# Side-chain swaps in an antibody Fv directed at a HicA family toxin

Target, a bacterial HicA family toxin from a type II toxin-antitoxin system: MKSYSSREVIKALQADGWYQVNVVGSHHQFKHPTKKGRVTVKHPDKDIPRKTLDSIERQSGLRFR

Starting Fv, heavy and light variable domains: VH: QVQLVQSGAEVKKPGSSVKVSCKASGGSISDMAISWVRQAPGQGLEWMGWIIPIIASTNYAQKFQGRVIITADESSNTAYMELNSLKSEDTAVYYCAKLEQIYDSRRGHPDAPYLGIWGQGTMVTVSS VL: DIVLTQTPLSLPVSLGDQASISCRSSQSLLDNDGDDVLHWYLQKPGQSPKLLIYKASNRFSGVPDRFSGSGSGTDFTLKISRVEAEDLGVYFCSQPDSSSIYTFGAGTKLELK

Binder residues carry the prefix H: or L: and are numbered sequentially along each chain; target residues have no prefix. All structures and effects come from prediction, and real binding may differ.

The site centers on a target helix bearing Glu8, Lys11, Ala12, Ala15 and Asp16. Initially, CDR-H2 lies against this helix and reaches Tyr4, Arg63 and Phe64. CDR-H3 meets the strand residue Tyr19, and the light chain faces the loop from His32 to Lys36. Each step is compared with the parent, the best design so far, which changes only where stated.

## 1. H:Ser57 and H:Leu99

It would seem that H:p.Ser57Ala + H:p.Leu99Ile leaves predicted affinity much lower. Alanine lacks the hydroxyl with which H:Ser57 hydrogen bonds to the Arg63 backbone. H:Leu99 rests on Asp16, whereas isoleucine finds no lasting contact. Either loss could contribute.

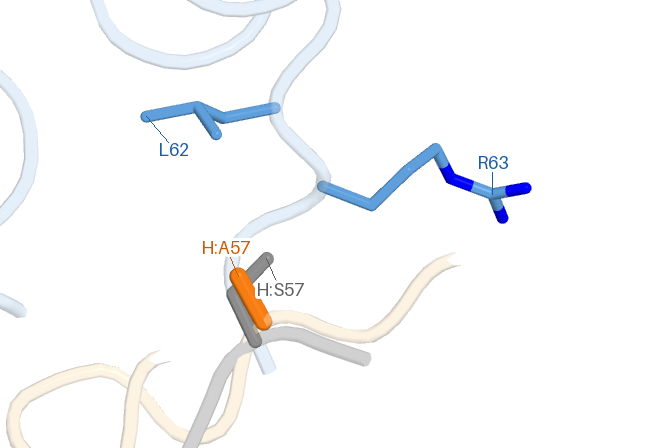
H:p.Ser57Ala near Leu62 and Arg63, with the old side chain gray, the new one orange and target residues blue. These views use one predicted model apiece and draw its polar contacts as dashes; the text counts only contacts that most of the models share.

## 2. H:Ile54 and L:Ser100

Against the parent, H:p.Ile54Ser + L:p.Ser100Thr is predicted to make a far poorer binder. H:Ile54 covers Glu8, Lys11 and Ala12, but serine reaches only Lys11, probably leaving nonpolar helix surface uncovered. Threonine at L:100 also loses the serine's hydrogen bond to Lys35.

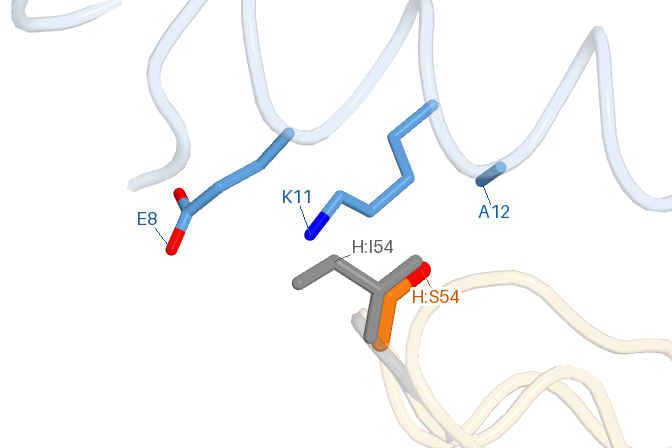
H:p.Ile54Ser beside Glu8, Lys11 and Ala12.

## 3. H:Asp111 and L:Ser100

If H:p.Asp111Thr + L:p.Ser100Asn is applied, binding is expected to go up. L:Asn100 trades the Lys35 bond for one to Asp16, whose carboxylate suits an amide donor. H:111 only grazes Pro33 before and after. Elsewhere, H:Gln101 and L:Asn32 gain hydrogen bonds to the backbones of Gly17 and His32, respectively, and H:Ile52 meets Leu62. The pair is carried forward as the new parent.

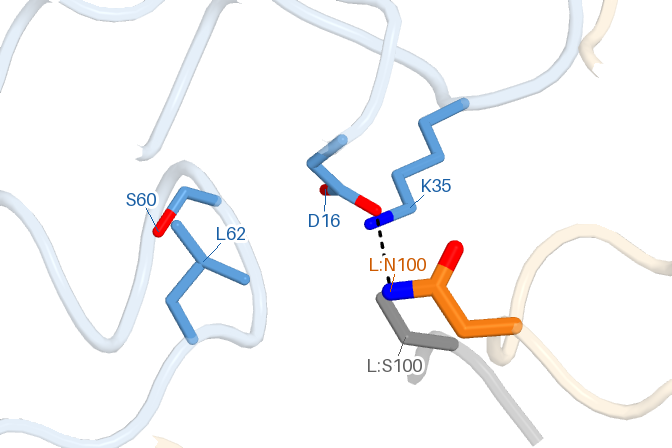
L:p.Ser100Asn with Asp16, Lys35, Ser60 and Leu62.

## 4. H:Ile55 and L:Asn32

In mutant H:p.Ile55Val + L:p.Asn32Glu, predicted binding is roughly preserved. Valine keeps the isoleucine's contacts with Tyr4, Ala12 and Phe64, loses Leu62, and adds Glu8 and a backbone bond to Arg65. L:Asn32 bonds to the backbone of His32, Pro33 and Lys35, whereas glutamate forms a salt bridge with Lys31. The gains may offset the losses, which include the L:Asn100 bond to Asp16.

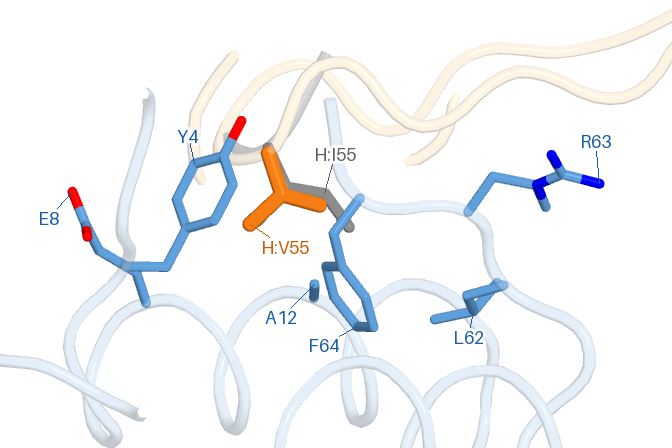
H:p.Ile55Val among Tyr4, Glu8, Ala12, Leu62, Arg63 and Phe64.

## 5. H:Pro110, L:Asp31 and L:Asp97

Modeling suggests that, upon H:p.Pro110Lys + L:p.Asp31Thr + L:p.Asp97Glu, the binder loses much of its affinity. Proline lies against Tyr19, while lysine bonds to the Gln14 backbone instead. Both light-chain positions have marginal contacts at most. H:Gln101 loses its Gly17 bond and L:Asn32 loses part of its hold on the loop, apparently outweighing new bonds to Tyr19 and Gly61.

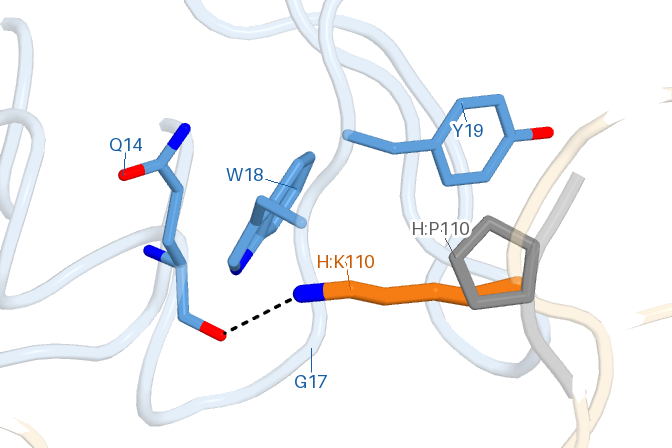
H:p.Pro110Lys near Gln14, Gly17, Trp18 and Tyr19.

## 6. H:Ile54 and L:Asn100

It would seem that H:p.Ile54Phe + L:p.Asn100Ser leaves modeled affinity far lower. The complex cannot be placed reliably, so the new contacts are unknown. Serine at L:100 is compatible with the starting pose, which casts suspicion on phenylalanine: its ring may be too bulky for the spot isoleucine fills on the helix.

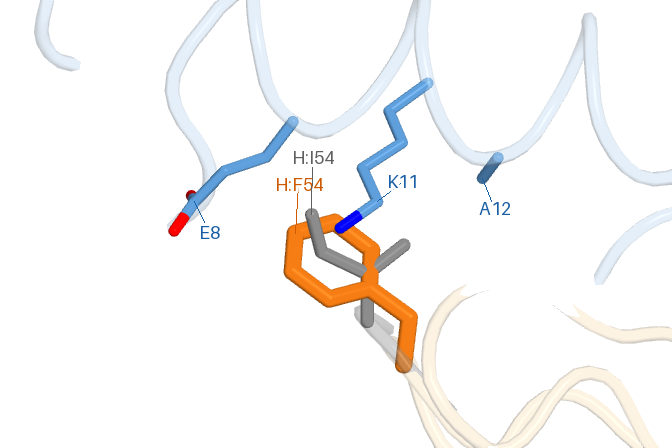
H:p.Ile54Phe with Glu8, Lys11 and Ala12.

## 7. H:Ile54, H:Thr111 and H:Ala112

Against the parent, H:p.Ile54Val + H:p.Thr111His + H:p.Ala112Met is predicted to give a poorer binder. Valine retains the contacts with Glu8, Lys11 and Ala12. Histidine still only brushes Pro33, and methionine reaches further onto Thr34. The H:Gln101 bond to Gly17 and some L:Asn32 bonds disappear, perhaps because the larger CDR-H3 residues shift the fit against the loop.

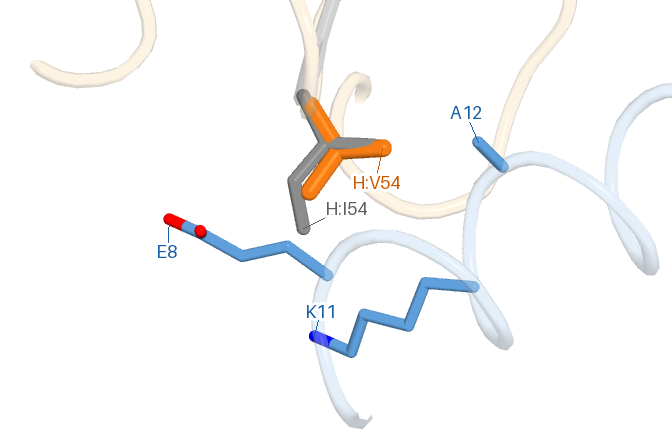
H:p.Ile54Val against Glu8, Lys11 and Ala12.

## 8. H:Ile55, H:Leu99 and L:Asp97

If H:p.Ile55Asp + H:p.Leu99Pro + L:p.Asp97Glu is applied, binding is expected to fall sharply. Aspartate keeps only Phe64 from the hydrophobic patch it forms with Tyr4, Ala12 and Leu62, and the backbone bond to Tyr4 is lost. A carboxylate is probably costly to bury here. The other swaps alter little direct contact, although proline could distort the base of CDR-H3.

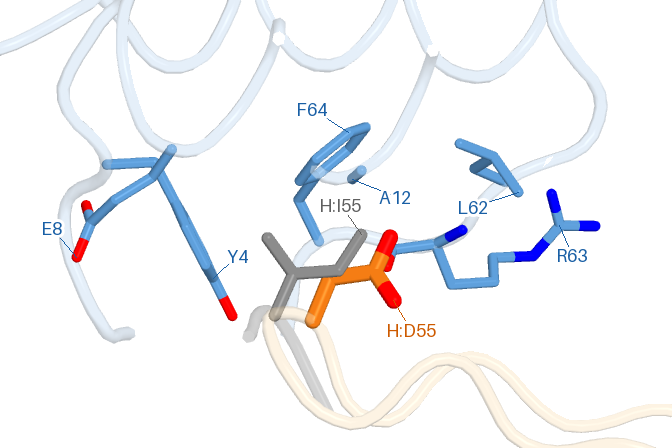
H:p.Ile55Asp among Tyr4, Glu8, Ala12, Leu62, Arg63 and Phe64.

## 9. H:Ile54, H:Leu99 and H:Pro110

In mutant H:p.Ile54Val + H:p.Leu99Asn + H:p.Pro110Leu, predicted binding is enhanced. Valine again preserves the helix contacts, and H:99 remains at the fringe of Ala15. Leucine touches Tyr19 more lightly than proline, while H:Trp50 and H:Ile52 lose some packing. The contacts do not explain the gain. All three swaps pass into the new parent.

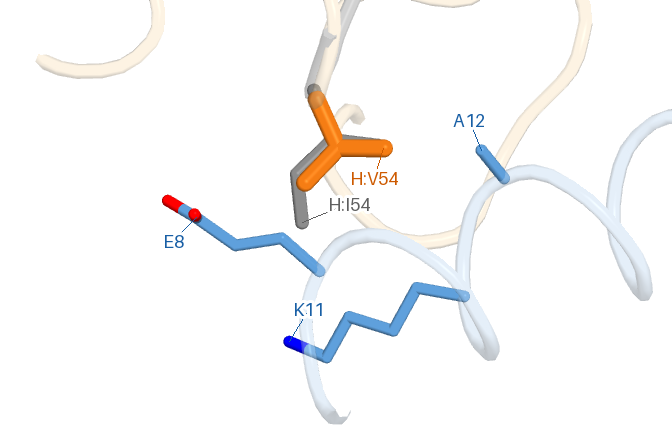
H:p.Ile54Val beside Glu8, Lys11 and Ala12.

## 10. H:Thr111, L:Asn32 and L:Asp97

Modeling suggests that, upon H:p.Thr111Ile + L:p.Asn32Asp + L:p.Asp97Ser, the binder loses affinity. Aspartate at L:32 forms a salt bridge with Lys36 but gives up the asparagine's backbone bonds and packing along the loop. Unlike an amide, a carboxylate cannot donate to backbone carbonyls. Glutamate is tolerated in step 4, however, so the accompanying losses at Gly17 and Asp16 may also matter. H:111 and L:97 remain peripheral.

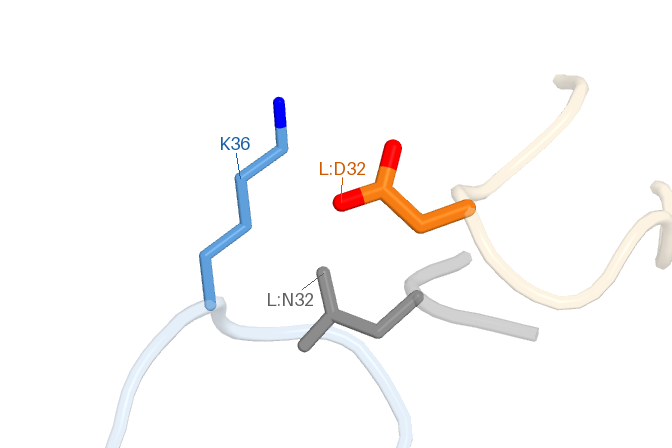
L:p.Asn32Asp near Lys36, with the old binder laid onto the new pose.

## 11. H:Met32 and H:Val54

It would seem that H:p.Met32Leu + H:p.Val54Ser leaves predicted affinity much lower. No dependable pose emerges. H:Met32 only skims Ala15 in the parent, whereas H:Val54 sits on the helix. Together with step 2, this suggests that serine is too small and polar for H:54, although neither step isolates it.

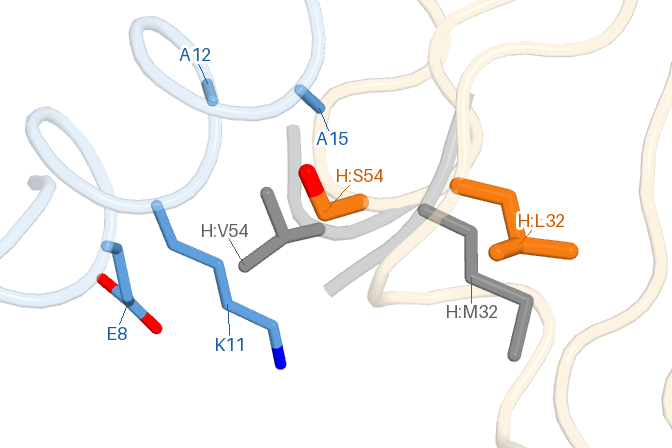
H:p.Val54Ser + H:p.Met32Leu with Glu8, Lys11, Ala12 and Ala15.

## 12. H:Ser57, H:Leu110 and L:Asn100

Against the parent, H:p.Ser57His + H:p.Leu110Tyr + L:p.Asn100Gly is predicted to make a much poorer binder. Histidine keeps the Arg63 bond and adds Leu62. Tyrosine settles on Tyr19, but H:His109 loses its contact there. Glycine abandons the bonds to Asp16, and L:Asn32 loses part of its network. The added packing apparently fails to repay these losses.

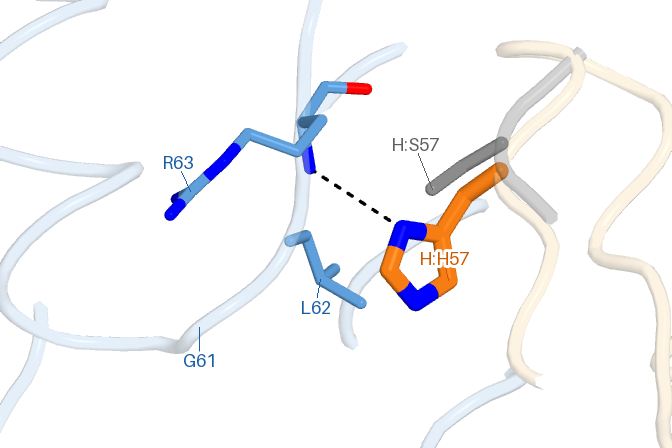
H:p.Ser57His near Gly61, Leu62 and Arg63.

## 13. H:Ile55 and L:Val37

If H:p.Ile55Leu + L:p.Val37Thr is applied, binding is expected to drop steeply. Leucine keeps Tyr4, Ala12 and Phe64 but loses Leu62, and L:37 stays at the edge of Thr34. These small changes hardly explain the result, since valine at H:55 also loses Leu62 in step 4. The position may prefer a β-branched shape, or threonine may disturb the light chain.

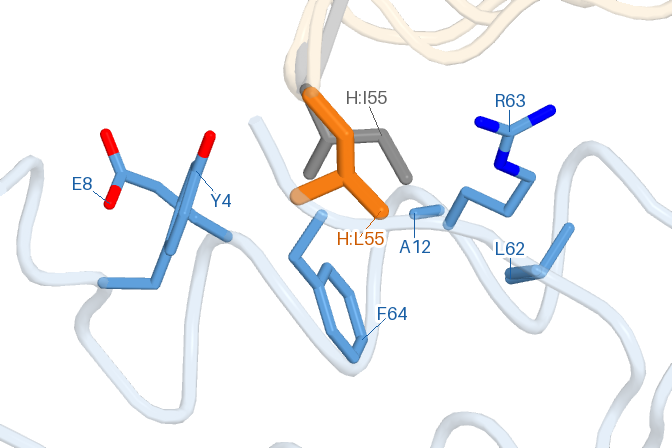
H:p.Ile55Leu among Tyr4, Glu8, Ala12, Leu62, Arg63 and Phe64.

## 14. H:Ala33 and L:Leu29

In mutant H:p.Ala33Leu + L:p.Leu29Phe, modeled binding is enhanced. Leucine offers Ala15 more nonpolar surface than alanine, and phenylalanine reaches Thr34 from a position that had no stable contact. L:Ser98 gains hydrogen bonds to Thr34, and H:Ile55 regains its backbone bond to Tyr4, while some contact with Asp16 and Leu62 is lost. Better filling at both sites plausibly helps, and this design becomes the parent.

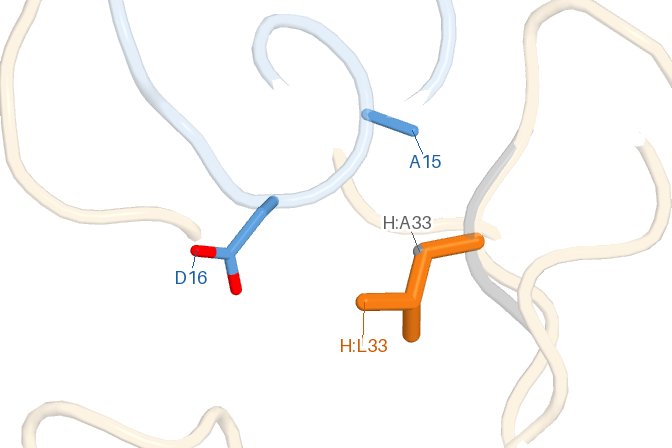
H:p.Ala33Leu beside Ala15 and Asp16.

## 15. H:Leu33, L:Leu30 and L:Asn100

Modeling suggests that, upon H:p.Leu33Met + L:p.Leu30Lys + L:p.Asn100Asp, the binder loses affinity. Aspartate replaces the hydrogen bond to Asp16 with a nearby like charge, making repulsion a likely cause. Methionine keeps Ala15 and extends to Asp16, and L:30 stays marginal. The bonds to Tyr4 and Thr34 gained in step 14 also vanish.

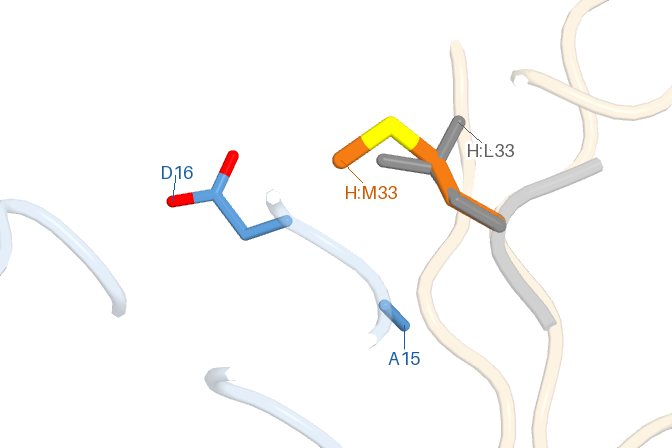
H:p.Leu33Met beside Ala15 and Asp16.

## 16. H:Leu33, H:Asn99 and H:Pro113

It would seem that H:p.Leu33His + H:p.Asn99Met + H:p.Pro113Phe leaves computed affinity lower. Histidine still meets Ala15, methionine adds Asp16, and phenylalanine spreads over Gly17, His32 and Pro33, where proline makes little contact. However, H:Gln101 moves from Gly17 to the Gln14 backbone, and L:Ser98 loses its bond to the Thr34 backbone. The extra bulk may displace better interactions.

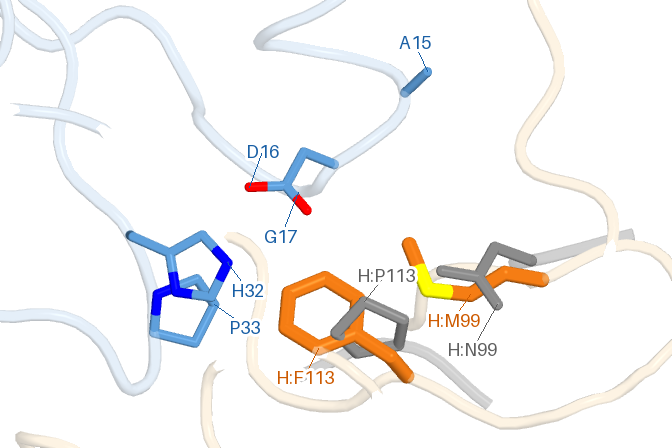
H:p.Pro113Phe + H:p.Asn99Met with Ala15, Asp16, Gly17, His32 and Pro33.

## 17. H:Met32 and H:Leu110

Against the parent, H:p.Met32Phe + H:p.Leu110Pro is predicted to leave binding essentially unchanged. H:32 remains barely in reach of Ala15, and H:Ser30 gains a hydrogen bond to Lys11. In this background both leucine and proline lie against Tyr19, which suggests that either nonpolar residue serves.

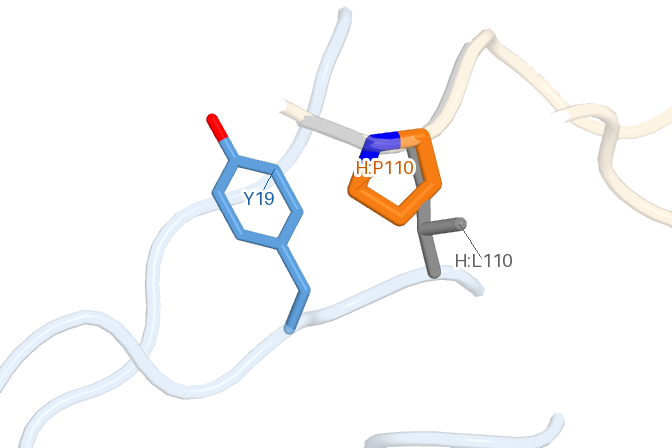
H:p.Leu110Pro against Tyr19.

## 18. H:Asp31 and H:His109

If H:p.Asp31Glu + H:p.His109Asn is applied, binding is expected to stay about flat. Glutamate touches Lys11 without the aspartate's salt bridge, and asparagine preserves the Tyr19 contact. H:Ser57 loses its Arg63 bond while L:Asn100 gains one to the Asp16 backbone. Neither lost interaction appears indispensable.

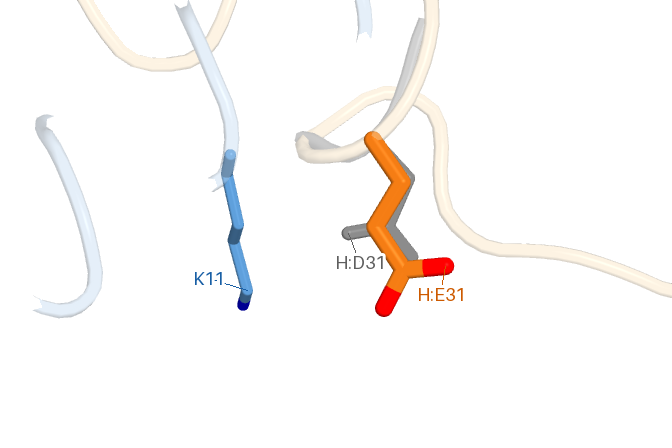
H:p.Asp31Glu beside Lys11.

## The resulting design

The best design is that of step 14, which has a confidently modeled interface and is predicted to bind far better than the start. It carries H:p.Ala33Leu + H:p.Ile54Val + H:p.Leu99Asn + H:p.Pro110Leu + H:p.Asp111Thr + L:p.Leu29Phe + L:p.Ser100Asn.

Final sequence: VH: QVQLVQSGAEVKKPGSSVKVSCKASGGSISDMLISWVRQAPGQGLEWMGWIIPVIASTNYAQKFQGRVIITADESSNTAYMELNSLKSEDTAVYYCAKNEQIYDSRRGHLTAPYLGIWGQGTMVTVSS VL: DIVLTQTPLSLPVSLGDQASISCRSSQSFLDNDGDDVLHWYLQKPGQSPKLLIYKASNRFSGVPDRFSGSGSGTDFTLKISRVEAEDLGVYFCSQPDSSNIYTFGAGTKLELK

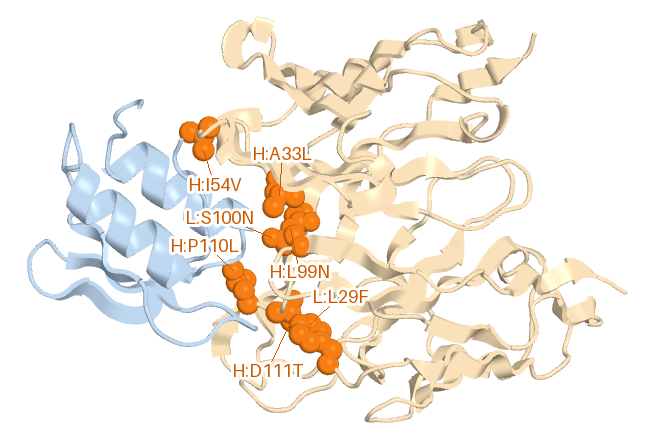
The whole final complex, with the target pale blue, the binder pale orange and side chains that differ from the start as orange spheres.

## What the target wants

Because the swaps come in groups, individual preferences are inferred. The predictions favor compact aliphatic residues along the helix: isoleucine or valine at H:54 over Glu8, Lys11 and Ala12, and at H:55 against Tyr4, Ala12 and Phe64. Leucine fits H:33 over Ala15, leucine or proline fits H:110 at Tyr19, and phenylalanine at L:29 reaches Thr34.

Around this packing, the predictions favor neutral hydrogen-bonding side chains: L:Asn100 at Asp16, H:Gln101 at the Gly17 backbone, and L:Asn32 and L:Ser98 along the His32 to Lys36 loop. The H:Asp31 salt bridge to Lys11 and the H:Ser57 bond to Arg63 appear more negotiable.

The predictions disfavor designs with serine or phenylalanine at H:54, aspartate or leucine at H:55, or a carboxylate facing Asp16. They also disfavor added CDR-H3 bulk that gains contact at the expense of hydrogen bonds to the target backbone.